# An antibody Fv against a glyoxalase-like protein, edit by edit

We start with an antibody Fv whose heavy chain (HC) and light chain (LC) sit across helices and loops of a glyoxalase-like domain-containing protein from Mycobacteriales.

Here is the target, possibly a single domain of that protein: MAGISARRVVVALDCPNARELAEFYASMLGWRIHDGENPDWVDVLPPEGESGALALACQTVPDFRAPTWPDGPVPTQVHLDFHVNSIADAEPTVLAAVARRHDHQPSQDGRFVVYLDPVGHPFCLCEE

And here is the starting design: VH: QVQLQESGPGLVKPSETLSLTCSISGVSSSNYLVSWIRQSPGKGLEWIGYIFNTGITFYNPSLKSRLTISVDTSKNQFSLKITSVTAADTAVYYCASSELYYGRELEYWGQGTPVTVSS VL: EIVLTQSPATLSVSPGGRASLSCRASQSVLFFLSWYQQKPGQAPRLVIYGASNRATDISPRFSGSRSGTDFNLTISRMQSGDFAVYFCQQMFKGTATFGQGTKLEIK

However plausible they look, all the structures and binding effects here are computed, not measured. Numbering runs sequentially along each chain, with no antibody scheme. Binder residues carry HC or LC, and unlabelled residues are the target's.

CDR-H1 meets the target loop from R100 to D103. CDR-H2 lays HC F52, HC I56 and HC F58 against the helix running from E91 to A97. From CDR-H3, HC R104 hydrogen-bonds to the backbone of L95 and A99. The light chain covers V98 and another helix, at E20, E23 and S27.

Each trial edits the best design so far, our working design, and is judged against it.

## The helices and the neighbouring loop

Trial 1 is LC G94S, in CDR-L3. Owing to this edit, the complex is predicted to weaken greatly. The glycine only grazes A96, and the serine variant has no reliable pose. Perhaps the loop needs glycine's small size or backbone freedom, since the adjacent LC K93 bonds backbone to backbone with A96. We keep glycine.

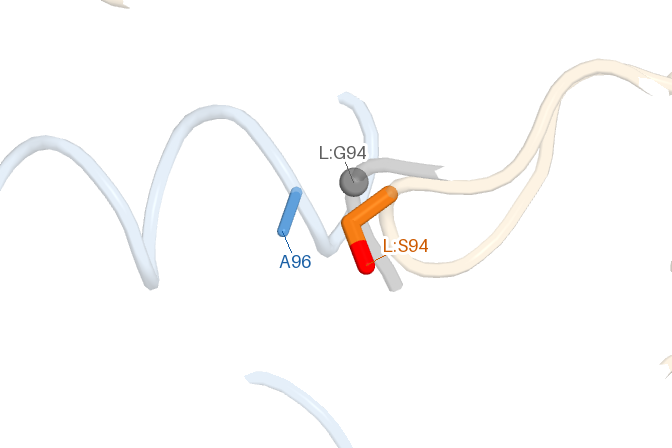
LC G94S beside A96, with the old side chain gray, the new one orange and target residues blue, as in every close-up. Here and below, any dashes link polar atoms that lie close in one sampled model; a bond that most other predictions lack is treated as absent in the text.

Trial 2 combines HC S29F, HC L100I and LC F31D. For predicted binding, the set is very harmful, and we drop it. Beforehand, HC S29 hydrogen-bonds to R100, HC L100 rests against R100, and LC F31 lies on E20. The variant cannot be placed with confidence. An aspartate near E20 could be repelled, but we cannot single out any edit.

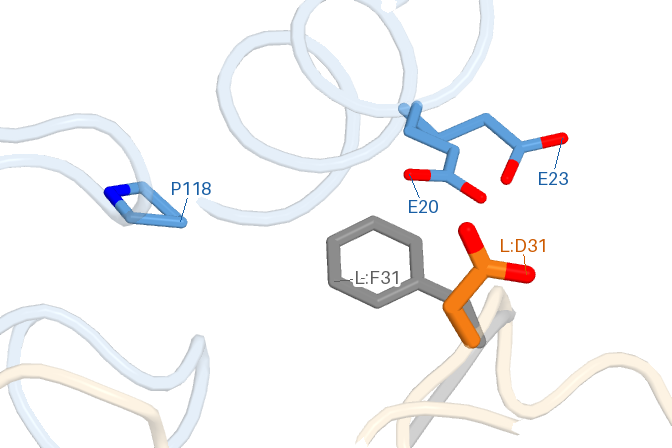
LC F31D with E20, E23 and P118, the variant laid onto the earlier design's pose.

Trial 3 sets HC F52Y against the target: strongly unfavorable, by prediction. This CDR-H2 phenylalanine presses on L95, while the tyrosine version finds no dependable pose. The only addition is a hydroxyl, which may be costly to bury beside a leucine. Phenylalanine stays.

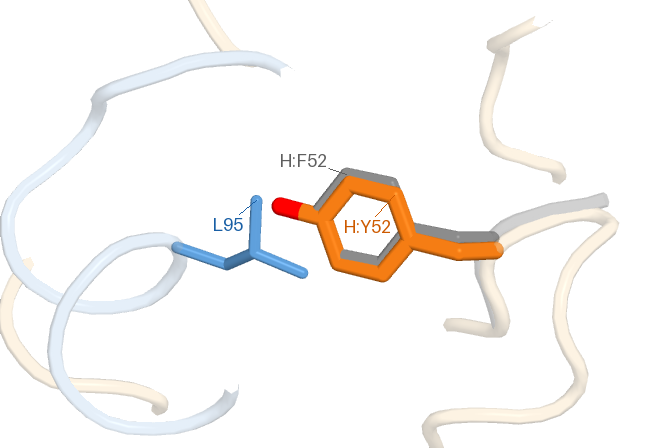
HC F52Y beside L95.

In trial 4, swapping in LC F92L is expected to leave a much weaker binder. The original CDR-L3 ring lies against S27, and with leucine the pose becomes uncertain. A branched side chain may be a poor substitute for that flat surface, so the ring remains.

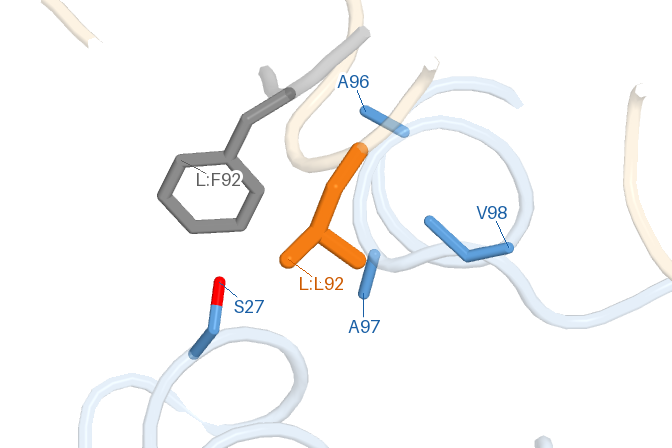
LC F92L with S27, A96, A97 and V98.

Trial 5 is HC T54N, in CDR-H2. Computationally, this variant binds better than the working design. Threonine just brushes R101; asparagine brushes E91 as well, and HC I56 gains contact with P92. The polar amide may let the loop settle more closely along the helix. We carry it forward.

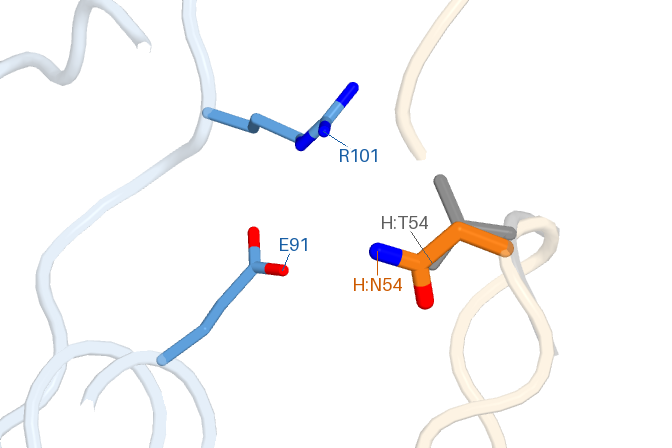
HC T54N with E91 and R101.

Trial 6 brings HC N31E, HC L100Y, HC Y101Q and LC A51T. Looking at these together, the predicted verdict is favorable. In CDR-H1, HC N31 hydrogen-bonds to D103 and to the backbone of R101 and H102. Glutamate trades those bonds for a salt bridge with R101, while keeping the packing on R101 and its own backbone bond to D103. HC S30 gains a bond to the D103 backbone.

In CDR-H3, HC L100 has no steady contact by now, whereas the tyrosine bonds through its backbone to R100. HC Y101 leans on R100, but its replacement only skims P118. LC position 51 makes no lasting contact either way. The new charge pair is a plausible contributor, though nothing isolates it, and we keep the whole set.

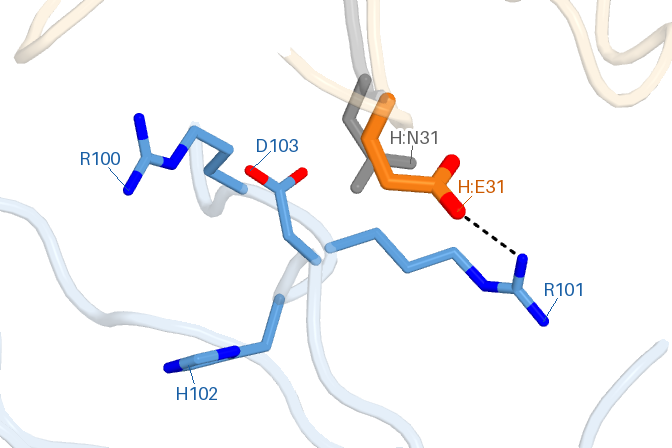
HC N31E with R100, R101, H102 and D103.

## Around L95, A96 and V98

Trial 7 pairs LC F92Y with LC G94F. Owing to these edits, the modelled complex weakens sharply, and neither is kept. In the working design, LC F92 touches S27 and A97, and LC G94 just reaches A96. The variant has no trustworthy pose. Since even serine is poorly tolerated in place of that glycine, a bulky ring there is the likelier culprit.

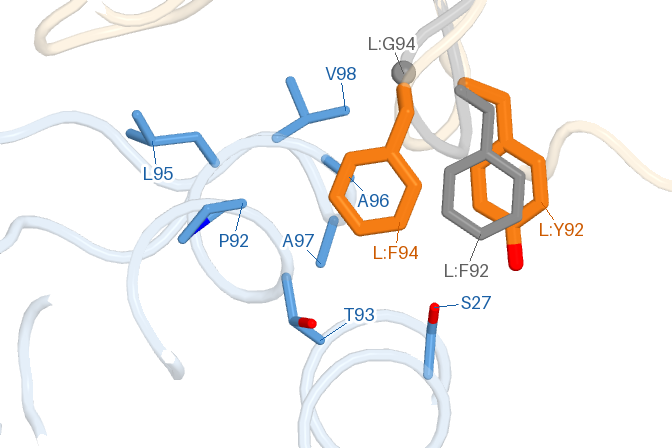
LC G94F and LC F92Y near S27, P92, A96 and A97, the variant laid onto the earlier design's pose.

Trial 8 makes HC S29R, HC Y102R, HC R104F and LC F32T. For binding to the target, the combination is predicted to be harmful. HC position 29 loses its current hydrogen bond to D103, and HC S30 loses its bonds there too. HC position 102 leaves P118 for a faint touch on R100. HC F104 rests on L95, but its ring cannot make arginine's bonds to the target backbone. LC T32 keeps V98 and lets go of P118.

New contacts appear, including a bond from LC S28 to E23, but apparently they do not repay the losses. The working design stands.

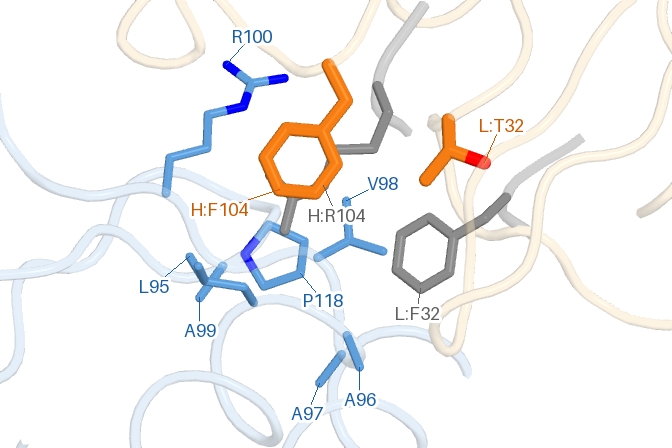
HC R104F and LC F32T with the stretch from L95 to R100, and P118.

Trial 9 puts HC N54P to the target: a strongly unfavorable prediction. The asparagine lightly touches E91 and R101, and the proline variant cannot be reliably positioned. Proline restricts the backbone and removes the polar side chain, either of which could unsettle CDR-H2. We retain asparagine.

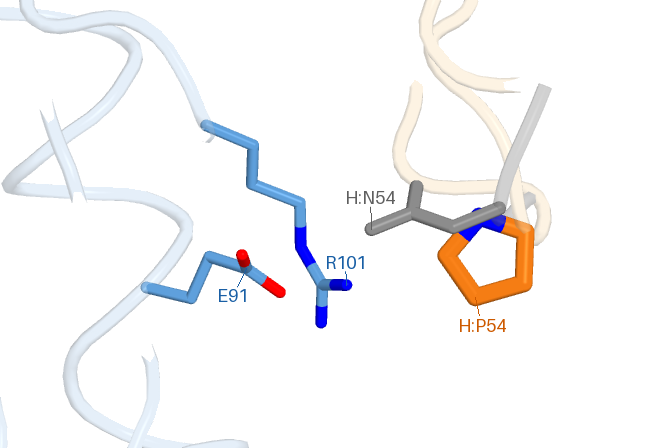
HC N54P with E91 and R101.

In trial 10, swapping in HC R104H and HC E105Q is expected to give a stronger binder. Histidine keeps arginine's bond to the L95 backbone and its contact with V98, loses the bond to A99, and adds packing against R100. HC position 105 has no steady contact before or after.

Nearby, HC S98 gains a hydrogen bond to R100 and HC Y102 reaches L116 and G120, although LC R66 loses a salt bridge with E20. A compact, largely neutral ring may suit the surroundings of R100 better than another positive charge. Both edits go forward.

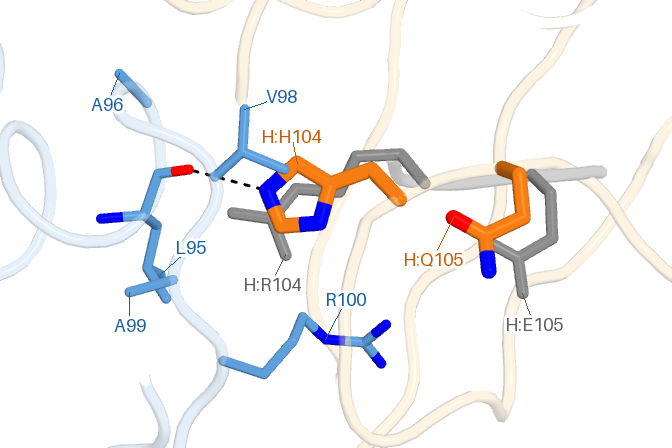
HC R104H and HC E105Q with L95, A96, V98, A99 and R100.

## The P118 loop and the helical faces

Trial 11 combines HC Y32N, HC Y102F and LC F92Y. Computationally, the binder carrying them compares favorably with the working design. HC position 32 only grazes R100 in either form. Without its hydroxyl, the ring at HC position 102 shifts from L116 and P118 to A66 and V119, still touching G120. The backbone bond from HC E31 moves from D103 to R100.

LC Y92 keeps the ring against S27 and adds a hydrogen bond to it. Each ring may now match its surroundings better, though credit belongs to the set, which we keep. That tyrosine fits here also supports our suspicion of LC G94F in trial 7.

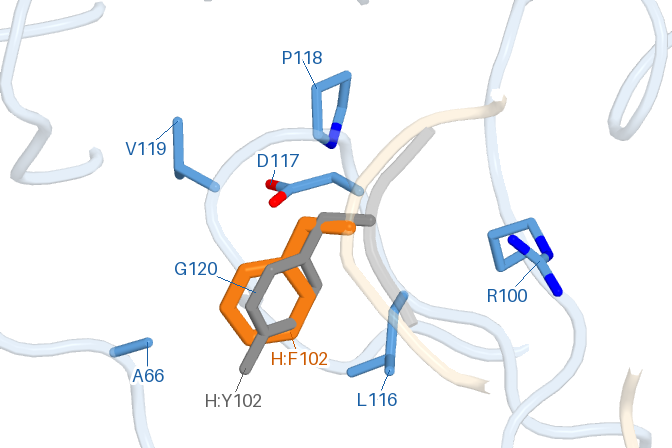
HC Y102F with A66, R100 and the stretch from L116 to G120.

Trial 12 introduces HC L33I, HC F52Y, HC N54F and LC L30F. Looking at this group, the computed verdict is strongly unfavorable. Beforehand, HC L33 skims R100, HC F52 covers L95, HC N54 now hydrogen-bonds to E91, and LC L30 lies against E23. No reliable pose emerges afterward. HC F52Y is damaging alone, and a phenyl ring cannot replace the bond to E91, so either could contribute. We take none of these.

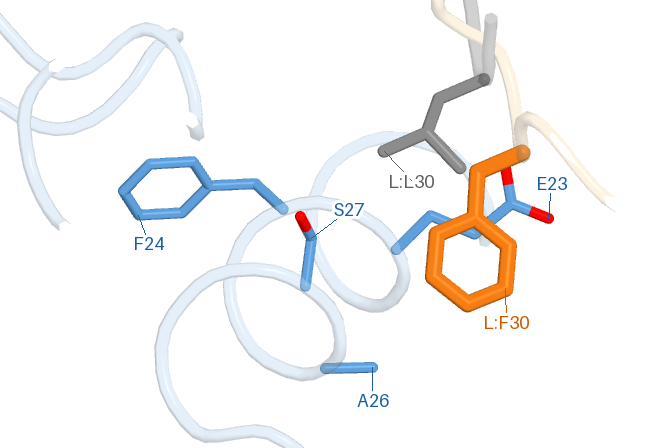
LC L30F with E23, F24, A26 and S27.

## Around R100 and V98

Trial 13 is HC L33A, in CDR-H1. Owing to this edit, the complex is predicted to become far weaker. Leucine only brushes R100, and alanine makes no steady contact, which hardly explains so large an effect. But HC H104 also loses its packing on R100, the HC E31 backbone bond returns to D103, and LC F31 loses contact with P118. The leucine may support the surrounding loops, and it stays.

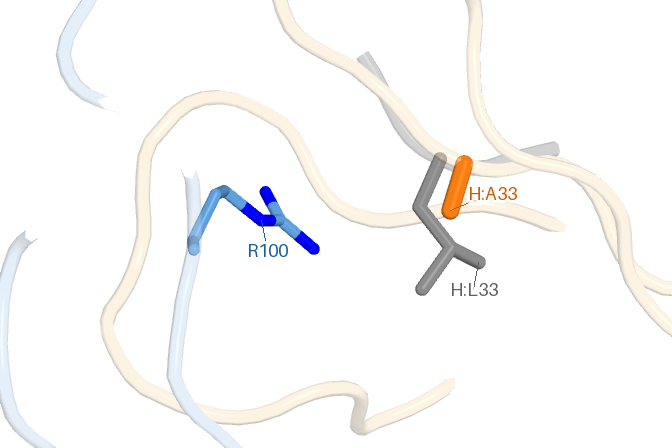
HC L33A beside R100.

Trial 14 restores arginine with HC H104R. For predicted binding, this is very harmful. Both residues now bond to the backbone of L95 and A99 and touch V98, but only histidine lies against R100. With arginine, the HC G103 backbone also loses its bond to R100, HC Y100 leaves D103, and HC F102 leaves A66. This edit isolates histidine's advantage in the present design, probably its fit beside R100. We keep histidine.

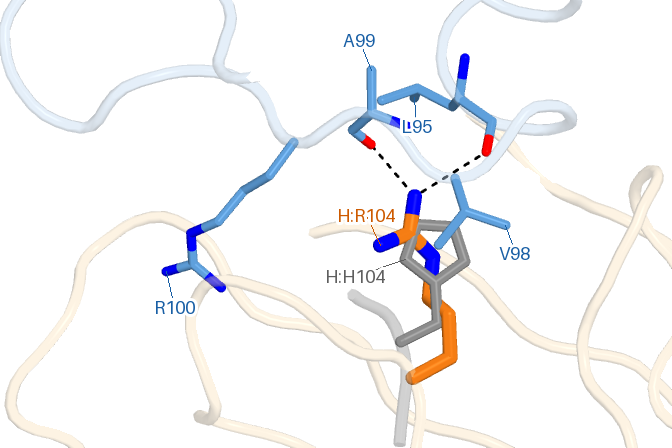
HC H104R with L95, V98, A99 and R100.

Trial 15 tests HC S30A with HC H104F: strongly unfavorable in the prediction. Alanine preserves the backbone bond to D103 but gives up serine's side-chain bond. Phenylalanine contacts L95, V98 and R100 without histidine's bonds to the target backbone. HC Y100 comes away from D103 and L116, while new bonds form elsewhere, including HC Q101 to D103. The lost side-chain bonds may matter most, but we cannot divide the blame. Both edits are dropped.

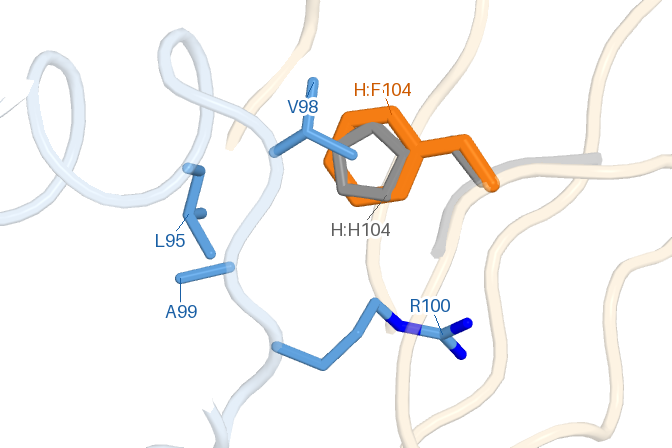
HC H104F with L95, V98, A99 and R100.

In trial 16, swapping in LC F32K and LC G94N is expected to leave a far weaker binder. LC F32 spans V98 and P118, LC G94 grazes A96, and the variant has no convincing pose. Lysine would bring charge to a nonpolar patch, and losing the glycine may again disturb CDR-L3. The working design is unchanged.

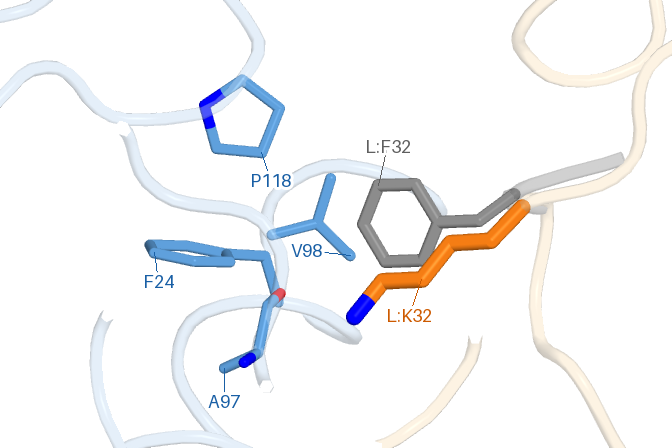
LC F32K with F24, A97, V98 and P118, the variant laid onto the earlier design's pose.

## The interface as a whole

The best design overall comes from trial 11. It has a confidently modelled interface and is predicted to bind far better than the start. Its HC edits are N31E, Y32N, T54N, L100Y, Y101Q, Y102F, R104H and E105Q, and its LC edits are A51T and F92Y.

Here is its sequence: VH: QVQLQESGPGLVKPSETLSLTCSISGVSSSENLVSWIRQSPGKGLEWIGYIFNNGITFYNPSLKSRLTISVDTSKNQFSLKITSVTAADTAVYYCASSEYQFGHQLEYWGQGTPVTVSS VL: EIVLTQSPATLSVSPGGRASLSCRASQSVLFFLSWYQQKPGQAPRLVIYGTSNRATDISPRFSGSRSGTDFNLTISRMQSGDFAVYFCQQMYKGTATFGQGTKLEIK

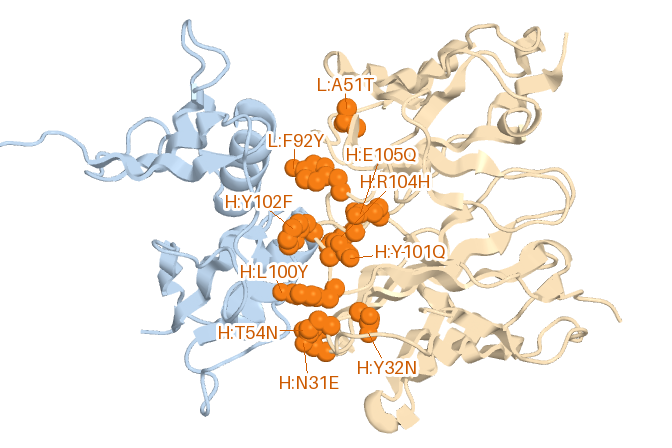
The whole final complex, with the target pale blue, the binder pale orange and side chains that differ from the start as orange spheres.

So what does this target want? At the centre, the predictions favor histidine at HC position 104, bonding to the backbone of L95 and A99 while fitting against V98 and R100. Around it, the favored design offers polar partners: HC S98 for R100, acidic HC E31 for R101, HC Y100 for H102, HC S30 for D103 and HC N54 for E91.

Nonpolar patches take aromatic rings, with HC F52 on L95, HC F102 on A66 and V119, and LC F32 on V98 and P118. LC Y92 gives S27 both a ring and a hydrogen bond. Many of these choices are tested only in groups, and HC S98 is never varied, so their individual worth is uncertain.

The predictions argue against arginine at HC position 104, a hydroxyl on HC F52, proline at HC position 54 and leucine at LC position 92. They also favor leaving HC L33 and LC G94 alone, however slight their contact with the target appears.